The target is a toxin from Marinomonas.

Target sequence: MKGFALEISAIAQKDLEHIYQYSLSEWGVHRASHYLSAIQSKLIELSDNPKMGQERPDLLTNTRIVFVGSHIIFYLITEQRLEILRVLHERQDQINYFEQ

Starting binder sequence: MSSLSKEVKSLVKEGKYKELVELAKKQDFKDDPQKAFYFSNGFKMAISSAPKEKLKEAKKEFKKLLKKLIKENPEQKIFFMETYHFVESA

Modelled complex:
Amino acid sequence: MKGFALEISAIAQKDLEHIYQYSLSEWGVHRASHYLSAIQSKLIELSDNPKMGQERPDLLTNTRIVFVGSHIIFYLITEQRLEILRVLHERQDQINYFEQ
Amino acid sequence: MSSLSKEVKSLVKEGKYKELVELAKKQDFKDDPQKAFYFSNGFKMAISSAPKEKLKEAKKEFKKLLKKLIKENPEQKIFFMETYHFVESA
Repeated sequence: MKGFALEISAIAQKDLEHIYQYSLSEWGVHRASHYLSAIQSKLIELSDNPKMGQERPDLLTNTRIVFVGSHIIFYLITEQRLEILRVLHERQDQINYFEQ
Repeated sequence: MSSLSKEVKSLVKEGKYKELVELAKKQDFKDDPQKAFYFSNGFKMAISSAPKEKLKEAKKEFKKLLKKLIKENPEQKIFFMETYHFVESA
């Protein structure tokens, strides 16, 4: 099967911007770049194998998660589309971020 | 994997950095984060593997392009900005 069309929600884009800016301020450019690259690689892996993540219907219908570093990628699968909903730190209160 | 991803990888492997820049200029990145990832990774791999004598020119060309891509592609900004910082620090 060919990979799914990857779609990053506006909110998830802001999550990624926050992660990068925090990482840059705390670790500098090389470690921040390596960390964001790991997330990017996981997103591509998901688009090639969308069912690899753990199902979390308790958060939202059809929601799955996968871990990368200290973060969790939350996504859903629809017809040939993989939509990235959020990218949250593993210690964040996930239910408050998934009210929809 | 798309033929574009393979073309990016081939240009990097062959050290064809000017051609990589020209290929990126032809792209529309709107609503296509996978394409942005292919080029971001390509530029980072290219700068990491560039021979010493080509490194300074490759950095200059990639930074010039990435500044333009950041301005033109707000929805892909984080990926191009991260890549810009990586290239600048090399």

All structures and outcomes here are computational predictions, and none comes from an experiment.

## Round 1

Binder Phe37 rests on the target's Leu6, Gln40, Leu43 and Ile44, Lys44 hydrogen-bonds to target Ser37 and Gln40, and His85 to target Tyr20. Is the F37S+K44Q+H85F variant a weaker or stronger partner?

Result: Far weaker, the prediction suggests, with no reliable placement on the target. Losing a large hydrophobic ring may matter, but the three mutations cannot be separated.

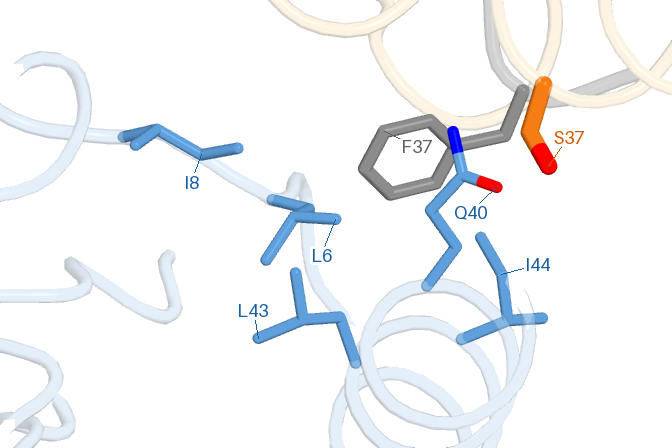
F37S beside target Leu6, Ile8, Gln40, Leu43 and Ile44, with the old side chain gray, the new one orange and target residues blue. Only one of the repeated predictions is pictured each time, with dashes for its possible hydrogen bonds; the text counts only contacts that most of the models share.

## Round 2

Glu75, in a binder loop, only grazes target Gln13. Would E75Q likely compromise the binder's hold?

Result: Unlikely; the hold would probably tighten, and this variant becomes the template. Gln75 lies against target Glu7 and hydrogen-bonds to the backbone of target Ile8. A neutral amide plausibly approaches that acidic neighbor more easily than a carboxylate can.

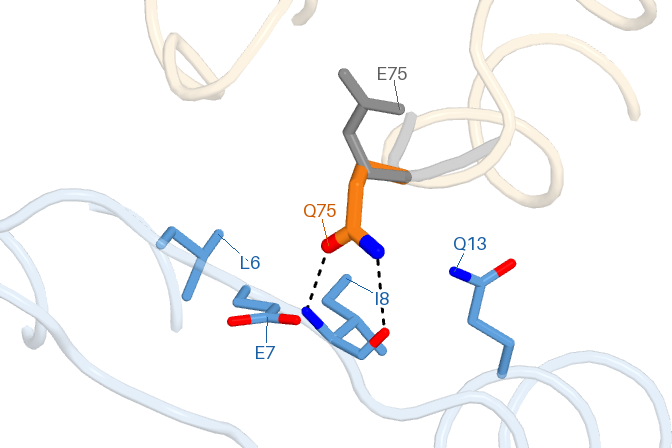
E75Q near target Leu6, Glu7, Ile8 and Gln13, with the old binder overlaid on the new pose.

## Round 3

Binder Phe37 meets target Gln40 and Ile44, Gln75 meets target Glu7 and Ile8, and Lys77 forms a salt bridge with target Glu17. What's F37L+Q75Y+K77R likely to do to binding?

Result: Likely diminish it greatly. Arg77 keeps the salt bridge and Leu37 keeps both neighbors, but Tyr75 merely brushes target Gln13. The lost hydrogen bond and the smaller side chain at 37 may both contribute.

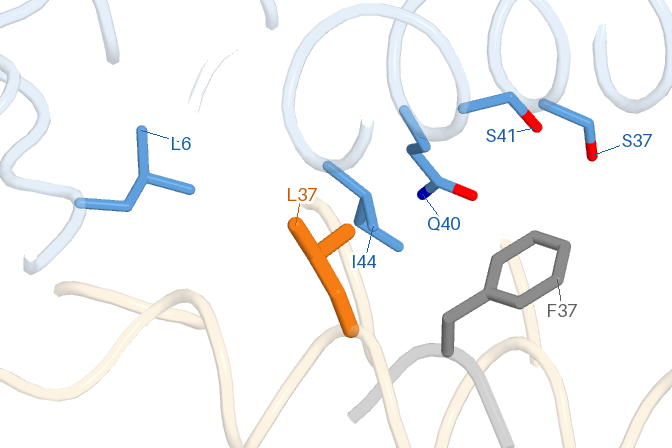
F37L with target Leu6, Ser37, Gln40, Ser41 and Ile44.

## Round 4

Lys44, on the binder's third helix, hydrogen-bonds to target Ser33 and Ser37. Does K44F make a weaker or stronger partner?

Result: Much weaker in the model, which finds no convincing pose. Phenylalanine cannot replace those hydrogen bonds, and this template seems to depend on them.

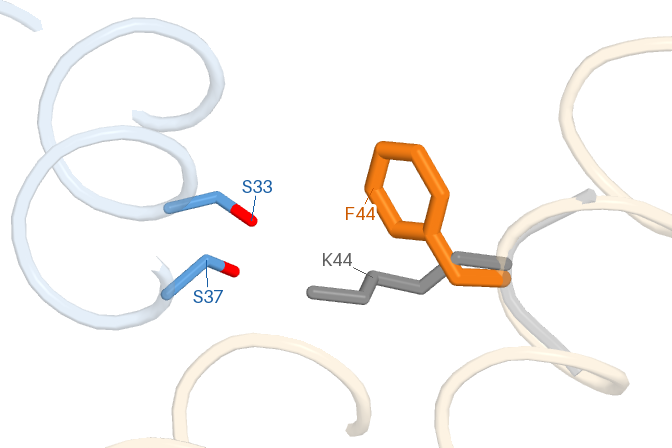
K44F overlaid on the earlier pose, beside target Ser33 and Ser37.

## Round 5

Binder Gln34 touches target Ile44, Phe37 touches target Gln40 and Ile44, and Gln75 reaches target Glu7 and Ile8. Would Q34E+F37L+Q75E likely compromise the hold?

Result: Yes, it probably would. The binder shifts, and Glu34 hydrogen-bonds to target Ser47 but sits near the like charge of target Asp48. Glu75 gives up the glutamine's contacts for a backbone hydrogen bond to target Gln13. Any of the three mutations could be costly.

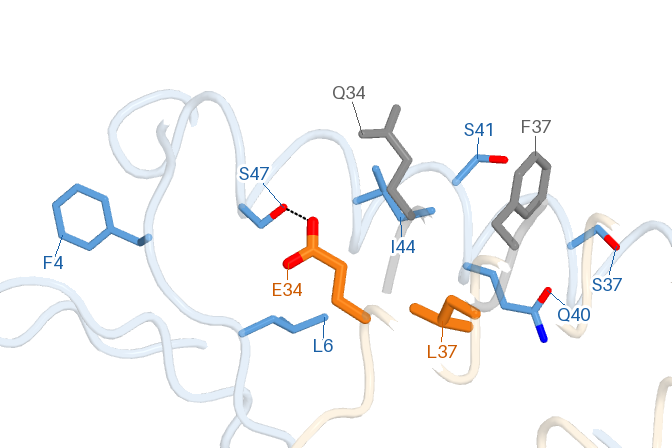
F37L and Q34E with target Phe4, Leu6, Gln40, Ile44 and Ser47.

## Round 6

On the binder's fifth helix, Glu82 lies against target Tyr20 and Leu36 and hydrogen-bonds to target Ser33, while Phe86 covers target His30 and Ser33. What's E82M+F86Y likely to do to binding?

Result: Likely reduce it sharply. No dependable pose emerges, so there are no new contacts to explain the drop.

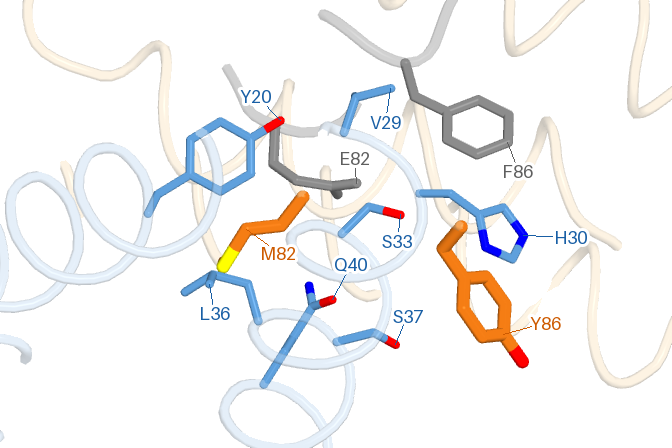
E82M and F86Y among target Tyr20, His30, Ser33 and Leu36.

## Round 7

Binder Pro33 sits on target Leu6 and Ile44, Glu82 on target Tyr20, Ser33 and Leu36, and Ser89 on target Val29. Is the P33Y+E82Y+S89L variant a weaker or stronger partner?

Result: Weaker, by prediction. Tyr33 meets target Leu6 and Ile8, Tyr82 gains a hydrogen bond to target Gln40, and Leu89 stays on target Val29. Binder Gln75 and Met-free neighbor Phe79 each lose a contact, so the added bulk may disturb the fit elsewhere.

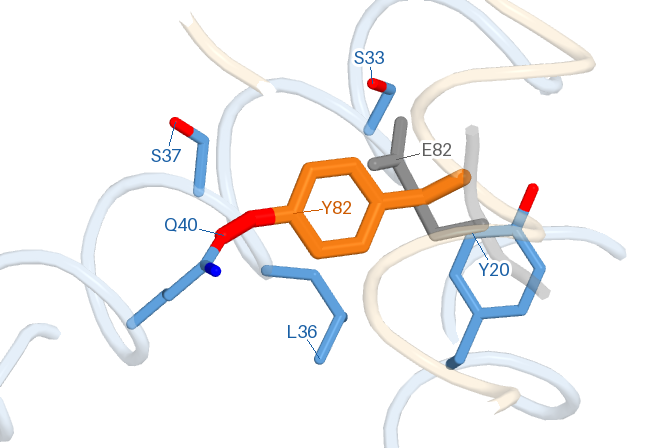
E82Y with target Tyr20, Ser33, Leu36, Ser37 and Gln40.

## Round 8

Binder Ala50 makes no lasting contact, Gln75 meets target Glu7 and Ile8, and His85 hydrogen-bonds to target Tyr20 and touches target Leu24. Would A50I+Q75E+H85D likely loosen the hold?

Result: Yes, it likely would. Asp85 keeps the hydrogen bond, but neither Ile50 nor Glu75 engages the target. The binder shifts and its Lys77 salt bridge breaks. Undoing round 2's mutation is a plausible cause.

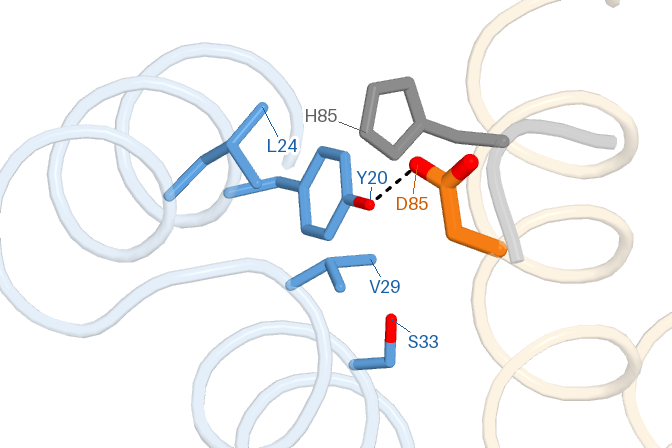
H85D with target Tyr20, Leu24, Val29 and Ser33.

## Round 9

Near the binder's C-terminus, Phe86 covers target His30 and Ser33, and Ser89 touches target Val29. What's F86L+S89K likely to do to binding?

Result: Likely diminish it. Lys89 stays by target Val29, but Leu86 reaches only target Ser33 and the binder shifts. An aromatic ring may span this patch better.

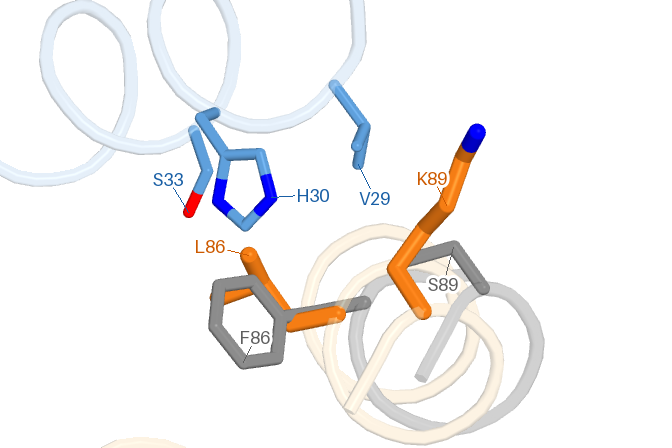
F86L and S89K with target Val29, His30 and Ser33.

## Round 10

Binder Phe79, on the fifth helix, nestles against target Leu36, Gln40 and Leu43. Does F79L give a weaker or stronger partner?

Result: Far weaker, as modelled. Leu79 hardly reaches target Gln40, and the binder adopts a different pose. A short, branched side chain probably cannot reach far enough here.

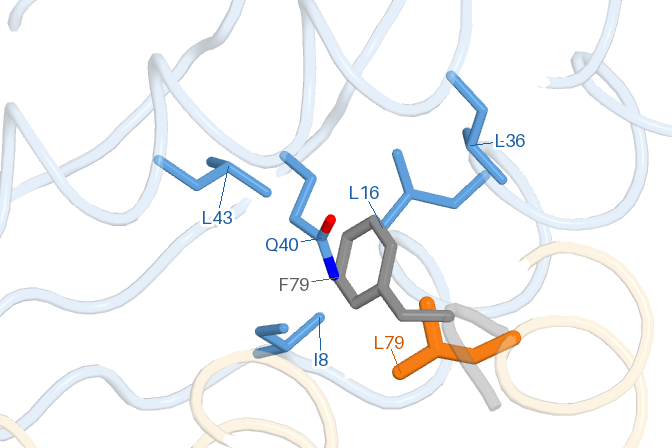
F79L with target Ile8, Leu16, Leu36, Gln40 and Leu43.

## Round 11

Binder Tyr38 and Asn41, on the third helix, have no persistent contacts, while His85 meets target Tyr20 and Leu24. Would Y38R+N41E+H85D likely compromise the hold?

Result: Unlikely; it would probably tighten, and this becomes the template. In a shifted pose, Glu41 hydrogen-bonds to target Ser37, Asp85 keeps the bond to target Tyr20, and Arg38 stays free. The added hydrogen bond may help, though no mutation is tested alone.

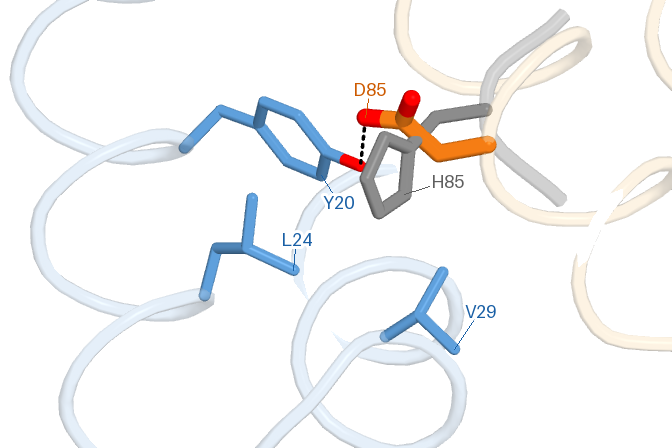
H85D with target Tyr20, Leu24 and Val29.

## Round 12

Binder Gln34 meets target Leu6 and Ser47, Ile78 lies on target Glu17 and Tyr20, and Phe79 on target Ile8, Leu16 and Gln40. What's Q34S+I78P+F79E likely to do to binding?

Result: Likely diminish it severely, leaving no trustworthy pose. Proline may disrupt the fifth helix, and glutamate would put a charge on a largely hydrophobic surface.

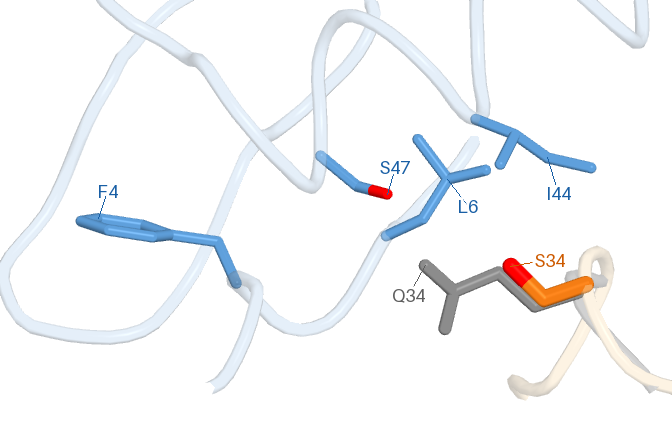
Q34S overlaid on the earlier pose, with target Phe4, Leu6, Ile44 and Ser47.

## Round 13

Binder Gln34 touches target Leu6 and hydrogen-bonds to target Ser47, while Lys44 bonds to target Ser33 and Ser37. Is the Q34E+K44F variant a weaker or stronger partner?

Result: Neither, by prediction, so the template stays. Glu34 bonds to the backbone of target Leu6, and Phe44 lies across target Ser33, His34 and Ser37. Binder Arg38 now reaches target Ile44 and Ser47. These contacts, or the Glu41 acquired since round 4, may make the lysine dispensable.

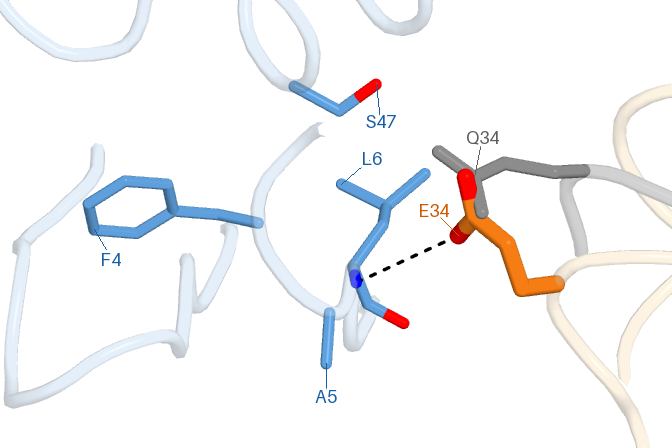
Q34E with target Phe4, Ala5, Leu6 and Ser47.

## Round 14

Binder Pro33 touches target Leu6 and Ile8, Phe79 touches target Ile8, Leu16 and Gln40, and Phe86 only skims target Val29, His30 and Ser33. Would P33L+F79M+F86Y likely compromise the hold?

Result: Unlikely; a firmer hold is expected, and the template takes all three. Leu33 fits against target Leu6, Leu43 and Ile44, Tyr86 settles on target His30 and Ser33, and Met79 keeps only target Gln40. Better packing at 33 and 86 may outweigh the losses at 79.

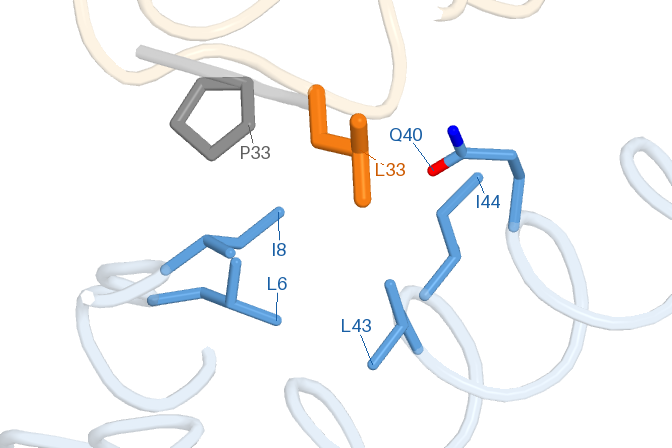
P33L with target Leu6, Ile8, Gln40, Leu43 and Ile44.

## Round 15

Binder Phe37 spans target Ser37, Gln40 and Ile44. What's F37L alone likely to do to binding?

Result: Likely diminish it greatly. Leu37 retains only target Ile44, and binder Glu41 loses its hydrogen bond. The broad ring seems necessary to cover this stretch of target helix, consistent with rounds 1, 3 and 5.

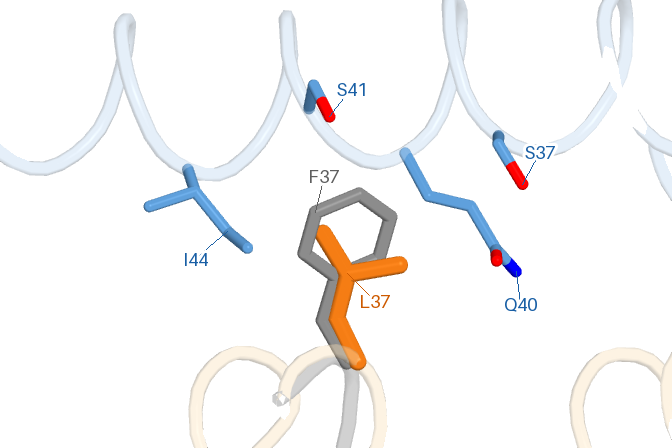
F37L with target Ser37, Gln40, Ser41 and Ile44.

## Round 16

Binder Leu33 sits on target Leu6, Leu43 and Ile44, and Asp85 hydrogen-bonds to target Tyr20. Does L33F+D85P make a weaker or stronger partner?

Result: Much weaker, the model suggests. Phe33 adds contacts with target Ile8 and Gln40, but Pro85 loses the hydrogen bond and may distort its helix. The proline is the likelier cause, though the ring could also crowd its site.

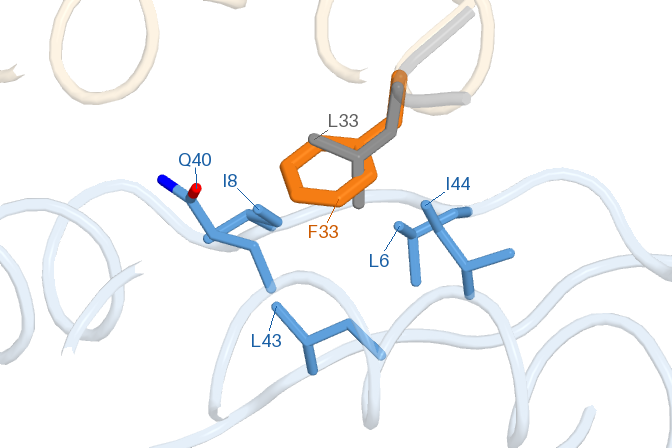
L33F with target Leu6, Ile8, Gln40, Leu43 and Ile44.

## Round 17

Binder Gln34 touches target Ile44, while Glu82 meets target Tyr20 and Leu36 and hydrogen-bonds to target Ser33. Would Q34E+E82S likely compromise the hold?

Result: Unlikely; it would probably tighten, and both mutations are kept. Glu34 stays on target Ile44, Ser82 touches only target Tyr20, and binder Ile78 gains target Leu16. The contacts do not clearly explain the gain, though a smaller residue at 82 may let the helix settle closer.

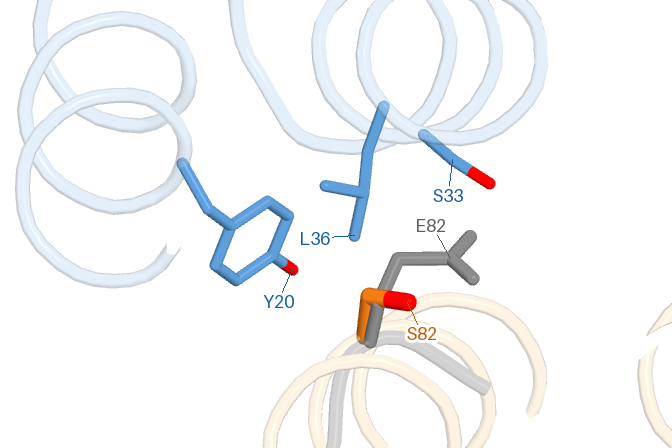
E82S with target Tyr20, Ser33 and Leu36.

## What the predictions favor

Round 17 gives the best design, predicted to bind far better than the start through a confidently modelled interface. It carries P33L+Q34E+Y38R+N41E+E75Q+F79M+E82S+H85D+F86Y.

Final sequence: MSSLSKEVKSLVKEGKYKELVELAKKQDFKDDLEKAFRFSEGFKMAISSAPKEKLKEAKKEFKKLLKKLIKENPQQKIMFMSTYDYVESA

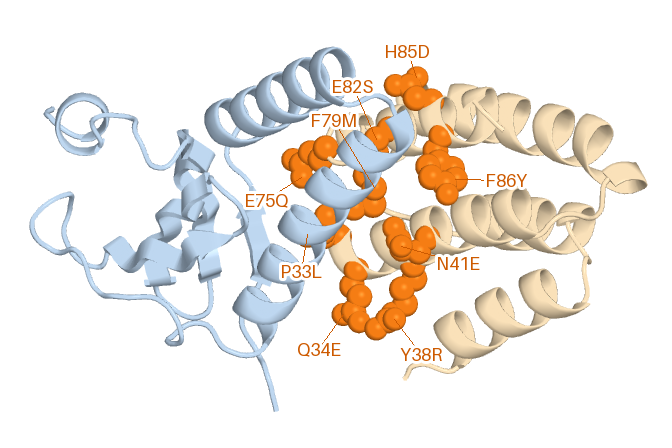
The final complex, with the target pale blue, the binder pale orange and side chains that differ from the start as orange spheres.

On the binder's third helix, the predictions favor leucine at 33 against target Leu6, Leu43 and Ile44, and especially phenylalanine at 37 over target Gln40 and Ile44. Glu41 and Lys44 supply hydrogen bonds to the target's serines, though the need for lysine depends on context. In the loop, neutral Gln75 is preferred to glutamate.

On the fifth helix, they favor Lys77 opposite target Glu17, a hydrophobic residue at 78, and phenylalanine or methionine at 79. Around target Tyr20 and His30, the best design has a small residue at 82, a hydrogen-bonding one at 85 and an aromatic at 86. Several of these choices arrive together, so their separate value is uncertain.

The clearest thing to avoid is leucine at 37 or 79. Variants with proline in the fifth helix, a charge at 79, or methionine or tyrosine at 82 are also predicted to bind less well, though each carries other mutations.